The surface that this nanobody covers on its target, a TTHB210-like domain-containing protein from Pseudomonadota, is made mostly of loops, with a short piece of strand and a few helical residues. It offers nonpolar side chains, exposed backbone groups and scattered charges. Structures and binding effects here are all model predictions, and experiments might show otherwise.

Target sequence: MIHVCRTIAVSLLFGLTTSAIAATENLPLASTLPADVVKISPVVPAMGEHWANPKDLPLGPIYGVSEGRVIFLEFMIDRDTLAKGTSFTDLKSKAGIPLPSVEHVDFDWEPDGHEGYTVPHYDIHLYFVPHNEHMAIKP

Starting nanobody: QVQLQESGGGLVQPGGSLRLSCAASGFTLRGVILRWYRQAPGEEREFVAFILAGNGVTNYADSVKGRFTISRDNGKNTLYLQMNSLKPEDTAVYFCVAIFGITDRSWGQGTQVTVSS

The two are predicted to dock like this:
Amino acid sequence: MIHVCRTIAVSLLFGLTTSAIAATENLPLASTLPADVVKISPVVPAMGEHWANPKDLPLGPIYGVSEGRVIFLEFMIDRDTLAKGTSFTDLKSKAGIPLPSVEHVDFDWEPDGHEGYTVPHYDIHLYFVPHNEHMAIKP
Amino acid sequence: QVQLQESGGGLVQPGGSLRLSCAASGFTLRGVILRWYRQAPGEEREFVAFILAGNGVTNYADSVKGRFTISRDNGKNTLYLQMNSLKPEDTAVYFCVAIFGITDRSWGQGTQVTVSS
């Protein structure tokens, strides 16, 4: 019965890899983003790469990319614009392709900003992947 | 006071070069989004070049790609535009802009670039 034990081990490993592959295949390819959407950061821990049309900054849309796949849509709204009571309606992707369902939203307050944009702002991330999965992304 | 002051414009023959400078005061260039725009008489303002602070990612309008180079010197708090192989269609007033928020921007006064024989 050595053959049966080896088959069970392979099935478990295949099951894990199949699940990861299926989740990745539901994500849009970064290569399908418009030609004027360019990589604007290296891999950022827990987020991946940031891609954008520079003309759309600072608001966005900004696309998060991990392993060649789009994992989030992001908008940045600075503190002073929020304090003015400015409304933002119809915020959406400019990718021209359907996006996956939003899995969760992070409202991240950046009091001193971050590399590339040090103005105090919120980062609003619409993630297409579970929180625990994107938190595992490393440079 | 946040201020941007462009310099280095002038008259140049086709095929010539100019280097524009944009000196910033009242803020540090390192932390904000920086762009060059230009405006020819009777036309709308046109995007020329972009540089992200921090990581130095650049992007250019197609009409200037390969001829113009945007750069910054954080030690001098100054943004630059190196313009090579200038053409008559590059004639415009050139502006630098620092972007502090979605609606919060500071523009320089502009510097004239004229390309003619």
């Amino acid at each position: 019965m050595i053959h049966v034990c080896r088959t069970i081990a392979v099935s478990l490993l295949f099951g894990l890899t199949t699940s990861a592959i299926a989740a990745t295949e539901n994500l849009p390819l970064a290569s399908t983003l418009p030609a004027d959407v360019v990589k604007i950061s290296p891999v950022v821990p827990a987020m991946g790469e940031h891609w954008a049309n520079p003309k759309d900054l600072p608001l966005g849309p900004i696309y998060g990319v991990s392993e060649g796949r789009v994992i989030f849509l992001e908008f940045m709204i600075d503190r002073d614009t929020l304090a003015k009571g400015t409304s933002f309606t119809d915020l959406k992707s400019k990718a021209g392709i359907p996006l996956p369902s939003v899995e969760h939203v992070d409202f991240d307050w950046e009091p001193d900003g971050h590399e590339g944009y040090t103005v105090p702002h919120y980062d609003i991330h619409l993630y297409f992947v579970p929180h625990n999965e994107h938190m595992a992304i490393k440079p | 006071q946040v201020q941007l002051q462009e310099s280095g414009g002038g008259l140049v023959q086709p095929g010539g070069s100019l280097r524009l400078s944009c000196a910033a005061s009242g803020f540090t260039l390192r932390g904000v989004i920086l762009r060059w725009y230009r405006q020819a008489p009777g036309e709308e303002r046109e995007f020329v070049a972009f540089i992200l602070a921090g990581n130095g990612v650049t992007n250019y309008a197609d009409s200037v790609k390969g001829r113009f180079t945007i750069s910054r010197d954080n030690g001098k708090n100054t943004l630059y535009l190196q313009m090579n192989s200038l053409k008559p269609e590059d004639t415009a007033v050139y502006f630098c802009v620092a972007i502090f928020g979605i609606t919060d921007r500071s523009w320089g006064q502009g510097t004239q670039v004229t390309v003619s024989s």

Numbering runs sequentially along each chain, not by an antibody scheme. At the outset, CDR1 meets target P54, L57, P58, Y117 and T118. CDR2 lies over target I40, P54 and L57, while CDR3 reaches target P58, L59, F88 and several residues from I77 to K84.

Each step edits the parent, meaning the best design so far, and is judged against it. Edits are always in the binder, and they carry forward only when the variant becomes the new parent.

## Step 1: N55H+N59T

In CDR2, N55 hydrogen-bonds to the backbone of target I40, and N59 rests against target P54. Predicted binding is essentially unchanged, so the parent stays. H55 gives up the hydrogen bond but lies against target S41, P42 and E115, while T59 keeps the proline contact. The ring's added packing may roughly repay the lost bond.

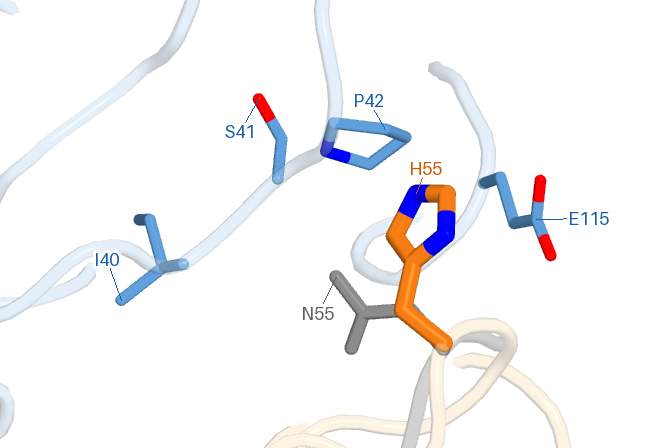
N55H beside target I40, S41, P42 and E115, with the old side chain gray, the new one orange and target residues blue. Dashes in these pictures mark polar contacts in a single prediction; the discussion ignores those that don't recur across predictions.

## Step 2: L52I+G54R

Binder L52 leans on target I40, while G54, also in CDR2, has no consistent partner. The predicted effect is negative, and both edits are dropped. The variant cannot be placed reliably on the target, so there are no new contacts to explain the loss.

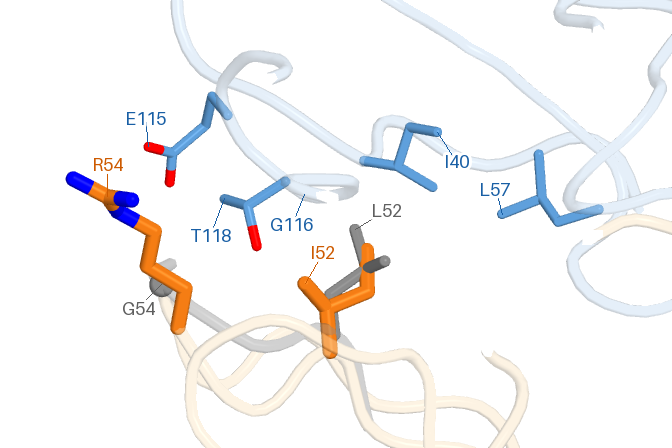
L52I+G54R with target I40, L57, E115, G116 and T118.

## Step 3: I33M+I102V

I33 in CDR1 touches target P58 and Y117. I102 in CDR3 sits among target L59, I77, T81 and F88, with a backbone hydrogen bond to target D78. This pair comes out ahead in the prediction and becomes the parent.

M33 adds target L57 to its contacts, while V102 retains target L59, F88 and the D78 bond. Flexible methionine may follow the nonpolar surface more closely, and valine may fit its site more easily, but their contributions cannot be separated.

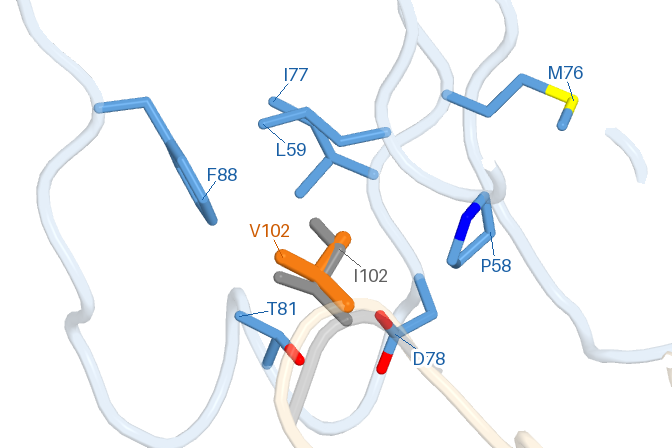
I102V among target residues including L59, I77, D78, T81 and F88.

## Step 4: A53G+G101Y

A53 in CDR2 grazes target G116, and G101 in CDR3 lies just within reach of target P58, D78 and Y117. The result is a large predicted loss, and the parent stands. No dependable binding geometry emerges. Tyrosine may be too bulky for the glycine's place, or the new glycine may loosen CDR2.

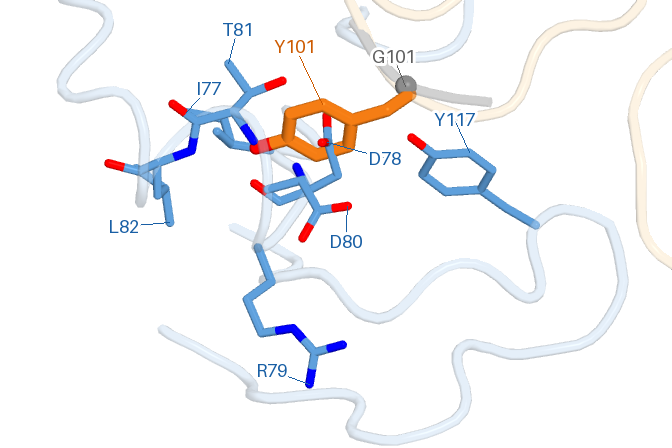
G101Y, with the variant laid onto the parent's pose, near target I77 through L82 and Y117.

## Step 5: G31L+L34M+N59S+D104N

G31 in CDR1 makes a backbone hydrogen bond to target T118, and binder N59 touches target V38 and P54. L34 in CDR1 and D104 in CDR3 have no regular partners. Predicted binding is improved, and all four edits carry forward.

L31 keeps the bond and adds side-chain contact with target T118, while S59 still meets target P54. Binder T103 gains a hydrogen bond to target T81, though binder L52 leaves target I40. N104 brushes target D80, which lay close to the aspartate in the starting design. Extra packing and relief of charge repulsion are both plausible contributors.

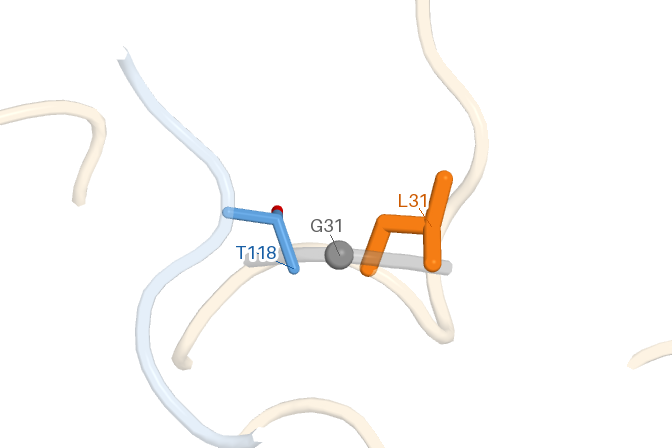
G31L next to target T118.

## Step 6: F50H+A53L+V102I+N104H

In CDR2, F50 contacts target P54 and A53 contacts target G116. Binder V102 holds target L59, F88 and D78, and N104 skims target D80. The variant falls far behind in the prediction and is discarded. Its placement is uncertain, leaving the cause open, although a more polar ring at 50 or extra bulk at 53 and 102 could disturb the fit.

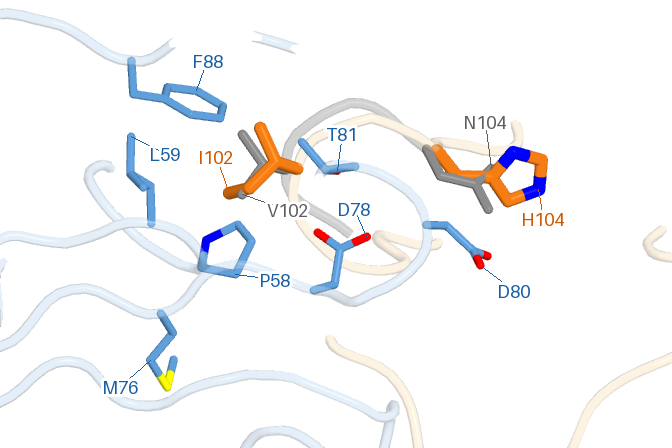
V102I+N104H, with the variant laid onto the parent's pose, near target L59, D78, D80, T81 and F88.

## Step 7: R35P+N55R

R35 in CDR1 hydrogen-bonds to the backbone of target P54 and L57. Binder N55 bonds to the backbone of target I40 and, through its own backbone, to target E115. Predicted binding is reduced, so neither edit is kept.

P35 does not engage the target, although binder R105 picks up a bond to target L57. R55 lies along target E115 and keeps that backbone bond, but loses the one to I40. The missing side-chain hydrogen bonds are a likely cost, since proline has no donor with which to replace arginine's.

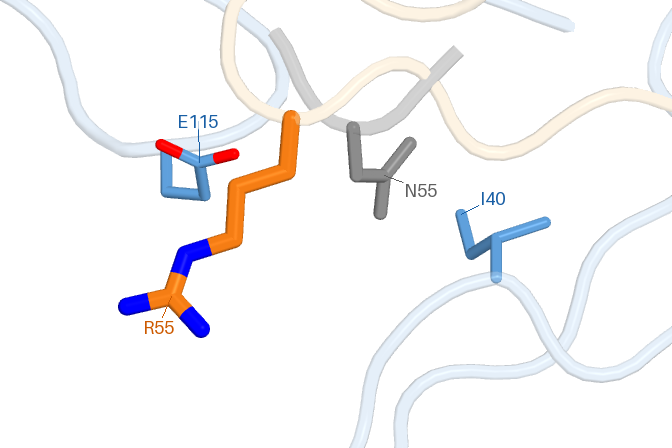
N55R with target I40 and E115.

## Step 8: L31G+R35P+F50G+N55I

Binder L31 covers target T118 and F50 covers target P54. R35 bonds to target P54 and L57, and N55 to target I40 and E115. Here the predicted effect is strongly negative, and the parent is retained.

P35 and G50 fall out of contact, I55 touches target E115 without bonding, and G31 holds target T118 by backbone bonds alone. Binder L52 moves from target G116 to I40 and L57, which apparently cannot offset so many losses.

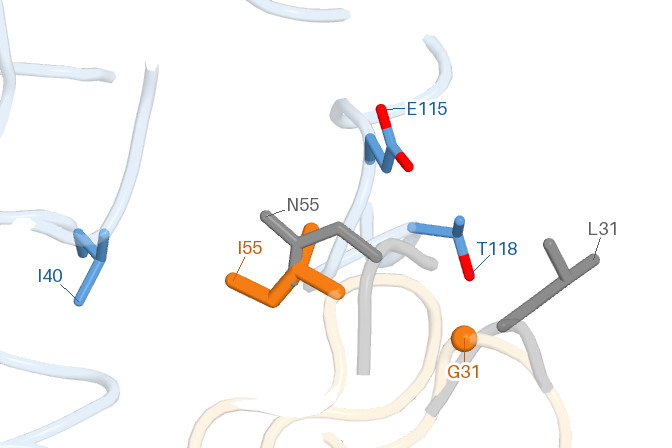
N55I+L31G with target I40, E115 and T118.

## Step 9: R35E+G54H+V57Y+T103H

Binder R35 bonds to the backbone of target P54 and L57, and T103 to target T81. In CDR2, G54 grazes target E115 and V57 rests on target I40. A large predicted loss rules this set out. The complex is too uncertain for its contacts to be read, but glutamate cannot donate hydrogen bonds to backbone carbonyls as arginine does, and three new rings may be hard to accommodate.

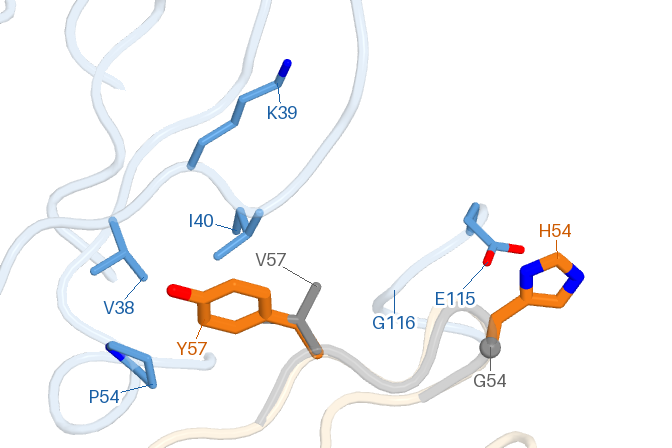
V57Y+G54H, with the variant laid onto the parent's pose, near target K39, I40, E115 and G116.

## Step 10: S59G+F100Y

Binder S59 sits against target P54, and F100 in CDR3 has only glancing contact with target Y117 and V119. Predicted binding is sharply reduced, and the edits are set aside.

G59 loses the proline, while Y100 stays peripheral. Binder M33 lets go of target Y117, and A53 trades packing against target G116 for a backbone bond. Lost packing may contribute, but these modest changes do not fully explain the size of the drop.

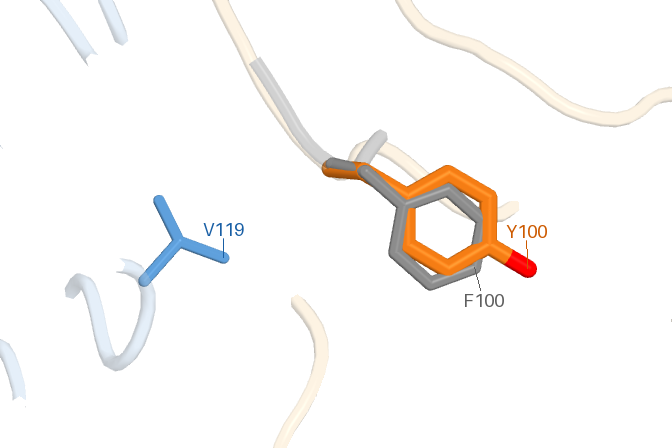
F100Y beside target V119.

## Step 11: L31D+G54E

Binder L31 meets target T118 through both side chain and backbone, and G54 lies at the edge of target E115. The pair comes out far behind in the prediction and is not adopted. D31 keeps only the backbone bond, and E54 now touches target T118. Binder N55 loses its bond to target E115. Two new carboxylates near a loop that already carries a glutamate probably bring repulsion.

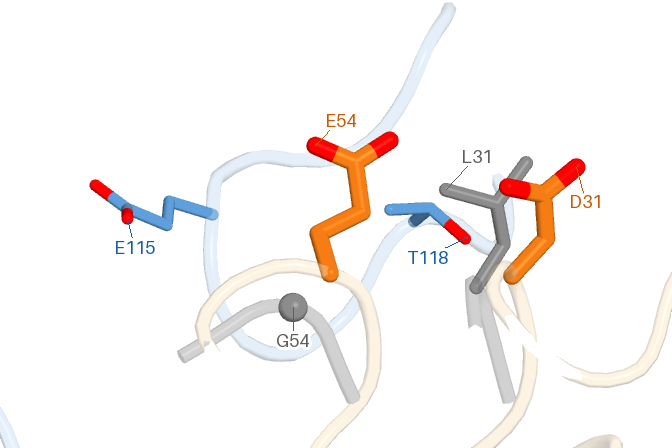
L31D+G54E with target E115 and T118.

## Step 12: R35F+L52F+I99L+F100D

Binder R35 bonds to target P54 and L57, and L52 touches target G116. In CDR3, I99 contacts target P58, and F100 skims target Y117 and V119. The predicted loss is large, leaving the parent in place.

The binder shifts on the target. F35, F52 and L99 all find packing partners, but the arginine's bonds disappear, N55 loses its bond to target I40, and M33 leaves target P58 and Y117. New nonpolar contact seems a poor trade when it displaces existing interactions.

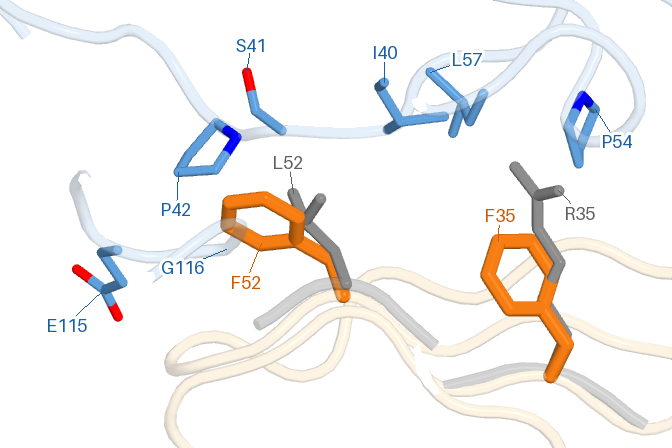
L52F+R35F, with the old binder laid onto the new pose, near target I40, P54, L57, E115 and G116.

## Step 13: R35L+F100S

These edits replace the arginine that bonds to target P54 and L57 and the phenylalanine that borders target Y117 and V119. Their predicted effect is negative, and they are dropped.

L35 makes no lasting contact, and S100 remains marginal. Binder R105 again bonds to target L57, but A53, N55 and S59 each lose an interaction. As with the other replacements for R35, the lack of a side-chain donor is a likely factor.

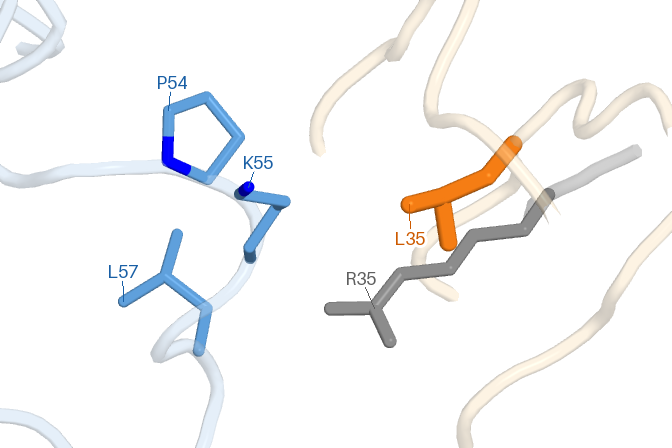
R35L with target P54, K55 and L57.

## Step 14: I99S+R105D

In CDR3, I99 rests on target P58, and R105 lightly contacts target L57 and P58. The outcome is a predicted gain, making this variant the parent.

Neither new residue keeps a hold on the target, while binder F50 gains contact with target L57. The contacts offer little explanation, as that same contact also appears in steps 7 and 11. A change in the shape or charge of CDR3 may help indirectly.

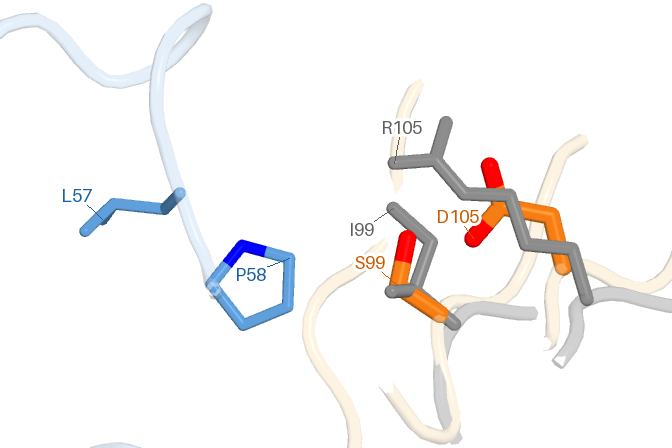
I99S+R105D with target L57 and P58.

## Step 15: F100L+G101R

Binder F100 grazes target Y117 and V119, and G101 grazes target P58, D78 and Y117. Predicted binding is greatly reduced, and the parent holds. No trustworthy placement is found. Although arginine might seem suited to target D78, this step and step 4 together suggest that position 101 has little room or needs glycine's backbone freedom. Neither tests that edit alone.

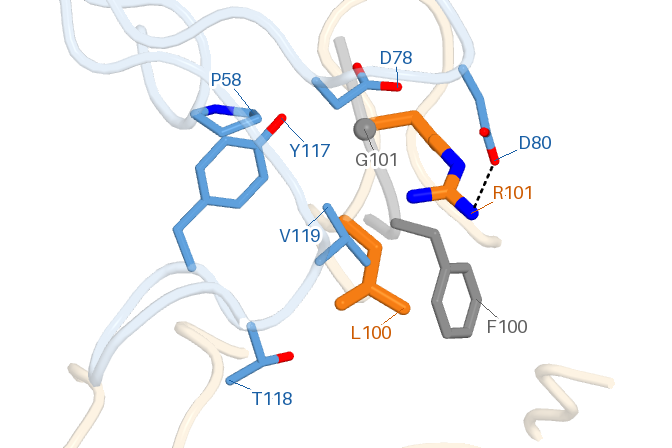
G101R+F100L near target P58, D78, D80, Y117 and V119.

## Step 16: L31K+A53S+S59N+V102L

Binder L31, A53 and S59 touch target T118, G116 and P54, respectively, and V102 meets target L59, F88 and D78. In the prediction this set comes out far behind, so it is rejected.

K31 keeps its backbone bond but loses the packing against target T118. S53 bonds to the backbone of target G116, N59 retains the proline, and L102 adds target P58, I77 and T81. More contact need not mean a better fit: crowding at 102 or lost packing at 31 could be responsible.

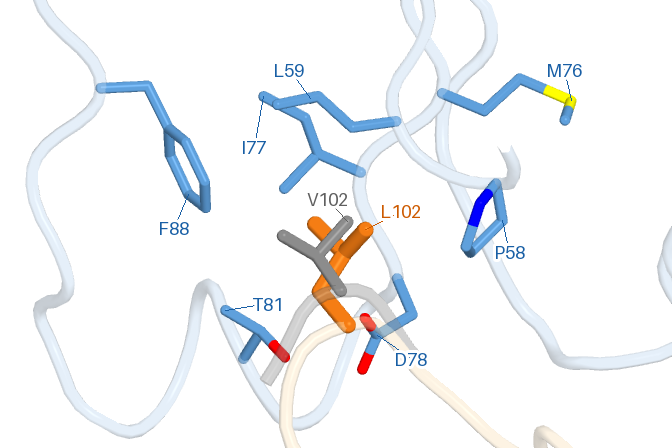
V102L among target residues including P58, L59, I77, D78, T81 and F88.

## Step 17: G54Y+V57T

Binder G54 just reaches target E115, and V57 lies against target I40. The edits bring a predicted loss and are not kept. Y54 settles against target P42 and E115, but T57 leaves I40 and only brushes target K39. Binder N55, between the edits, loses its bonds to target I40 and E115, which probably outweighs the new ring contact.

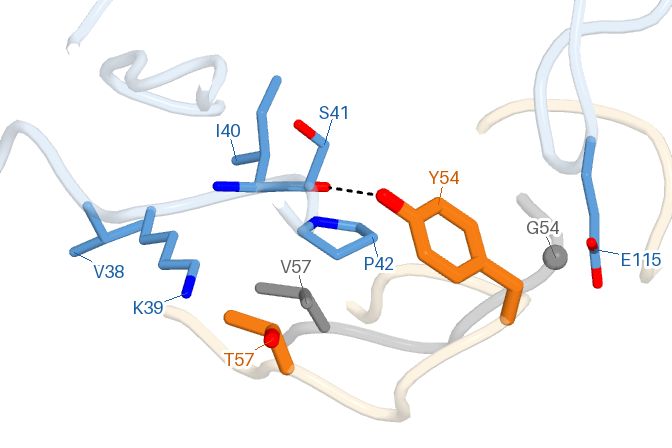
G54Y+V57T with target V38 through P42 and E115.

## The resulting design

The best design is the parent established in step 14, which comes out far ahead of the start in the prediction and has a confidently modelled interface. It carries G31L+I33M+L34M+N59S+I99S+I102V+D104N+R105D.

Final nanobody: QVQLQESGGGLVQPGGSLRLSCAASGFTLRLVMMRWYRQAPGEEREFVAFILAGNGVTSYADSVKGRFTISRDNGKNTLYLQMNSLKPEDTAVYFCVASFGVTNDSWGQGTQVTVSS

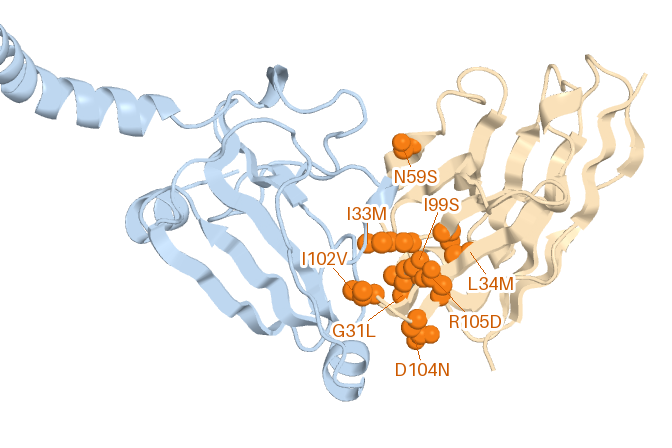
The whole final complex, with the target pale blue, the binder pale orange and side chains that differ from the start as orange spheres.

## What this target wants

The predictions favor nonpolar cover over target P54, L57, P58 and Y117, supplied by flexible M33 and aromatic F50. Binder S59 adds a small contact with target P54, and framework F47 lies against target K55. Elsewhere, moderately sized aliphatic side chains suit the surface: L31 on target T118, L52 and A53 on target G116, V57 on target I40, and V102 against target L59 and F88.

They also favor keeping hydrogen bonds to the target's exposed backbone, with a long donor, R35, for target P54 and L57 and a short amide, N55, for target I40, although histidine appears tolerated at 55. Binder T103 offers a small hydroxyl side chain where it bonds to target T81 and K84, and the binder's backbone at 31, 55 and 102 bonds to target T118, E115 and D78.

The predictions disfavor variants that replace R35, put large residues in place of G54 or G101, bring acidic groups toward the target's E115 loop, or strip positions 50 and 59 down to glycine. Since every step combines edits, these are patterns across variants and not isolated effects. Overall, predicted binding is best when compact packing leaves the existing hydrogen bonds intact.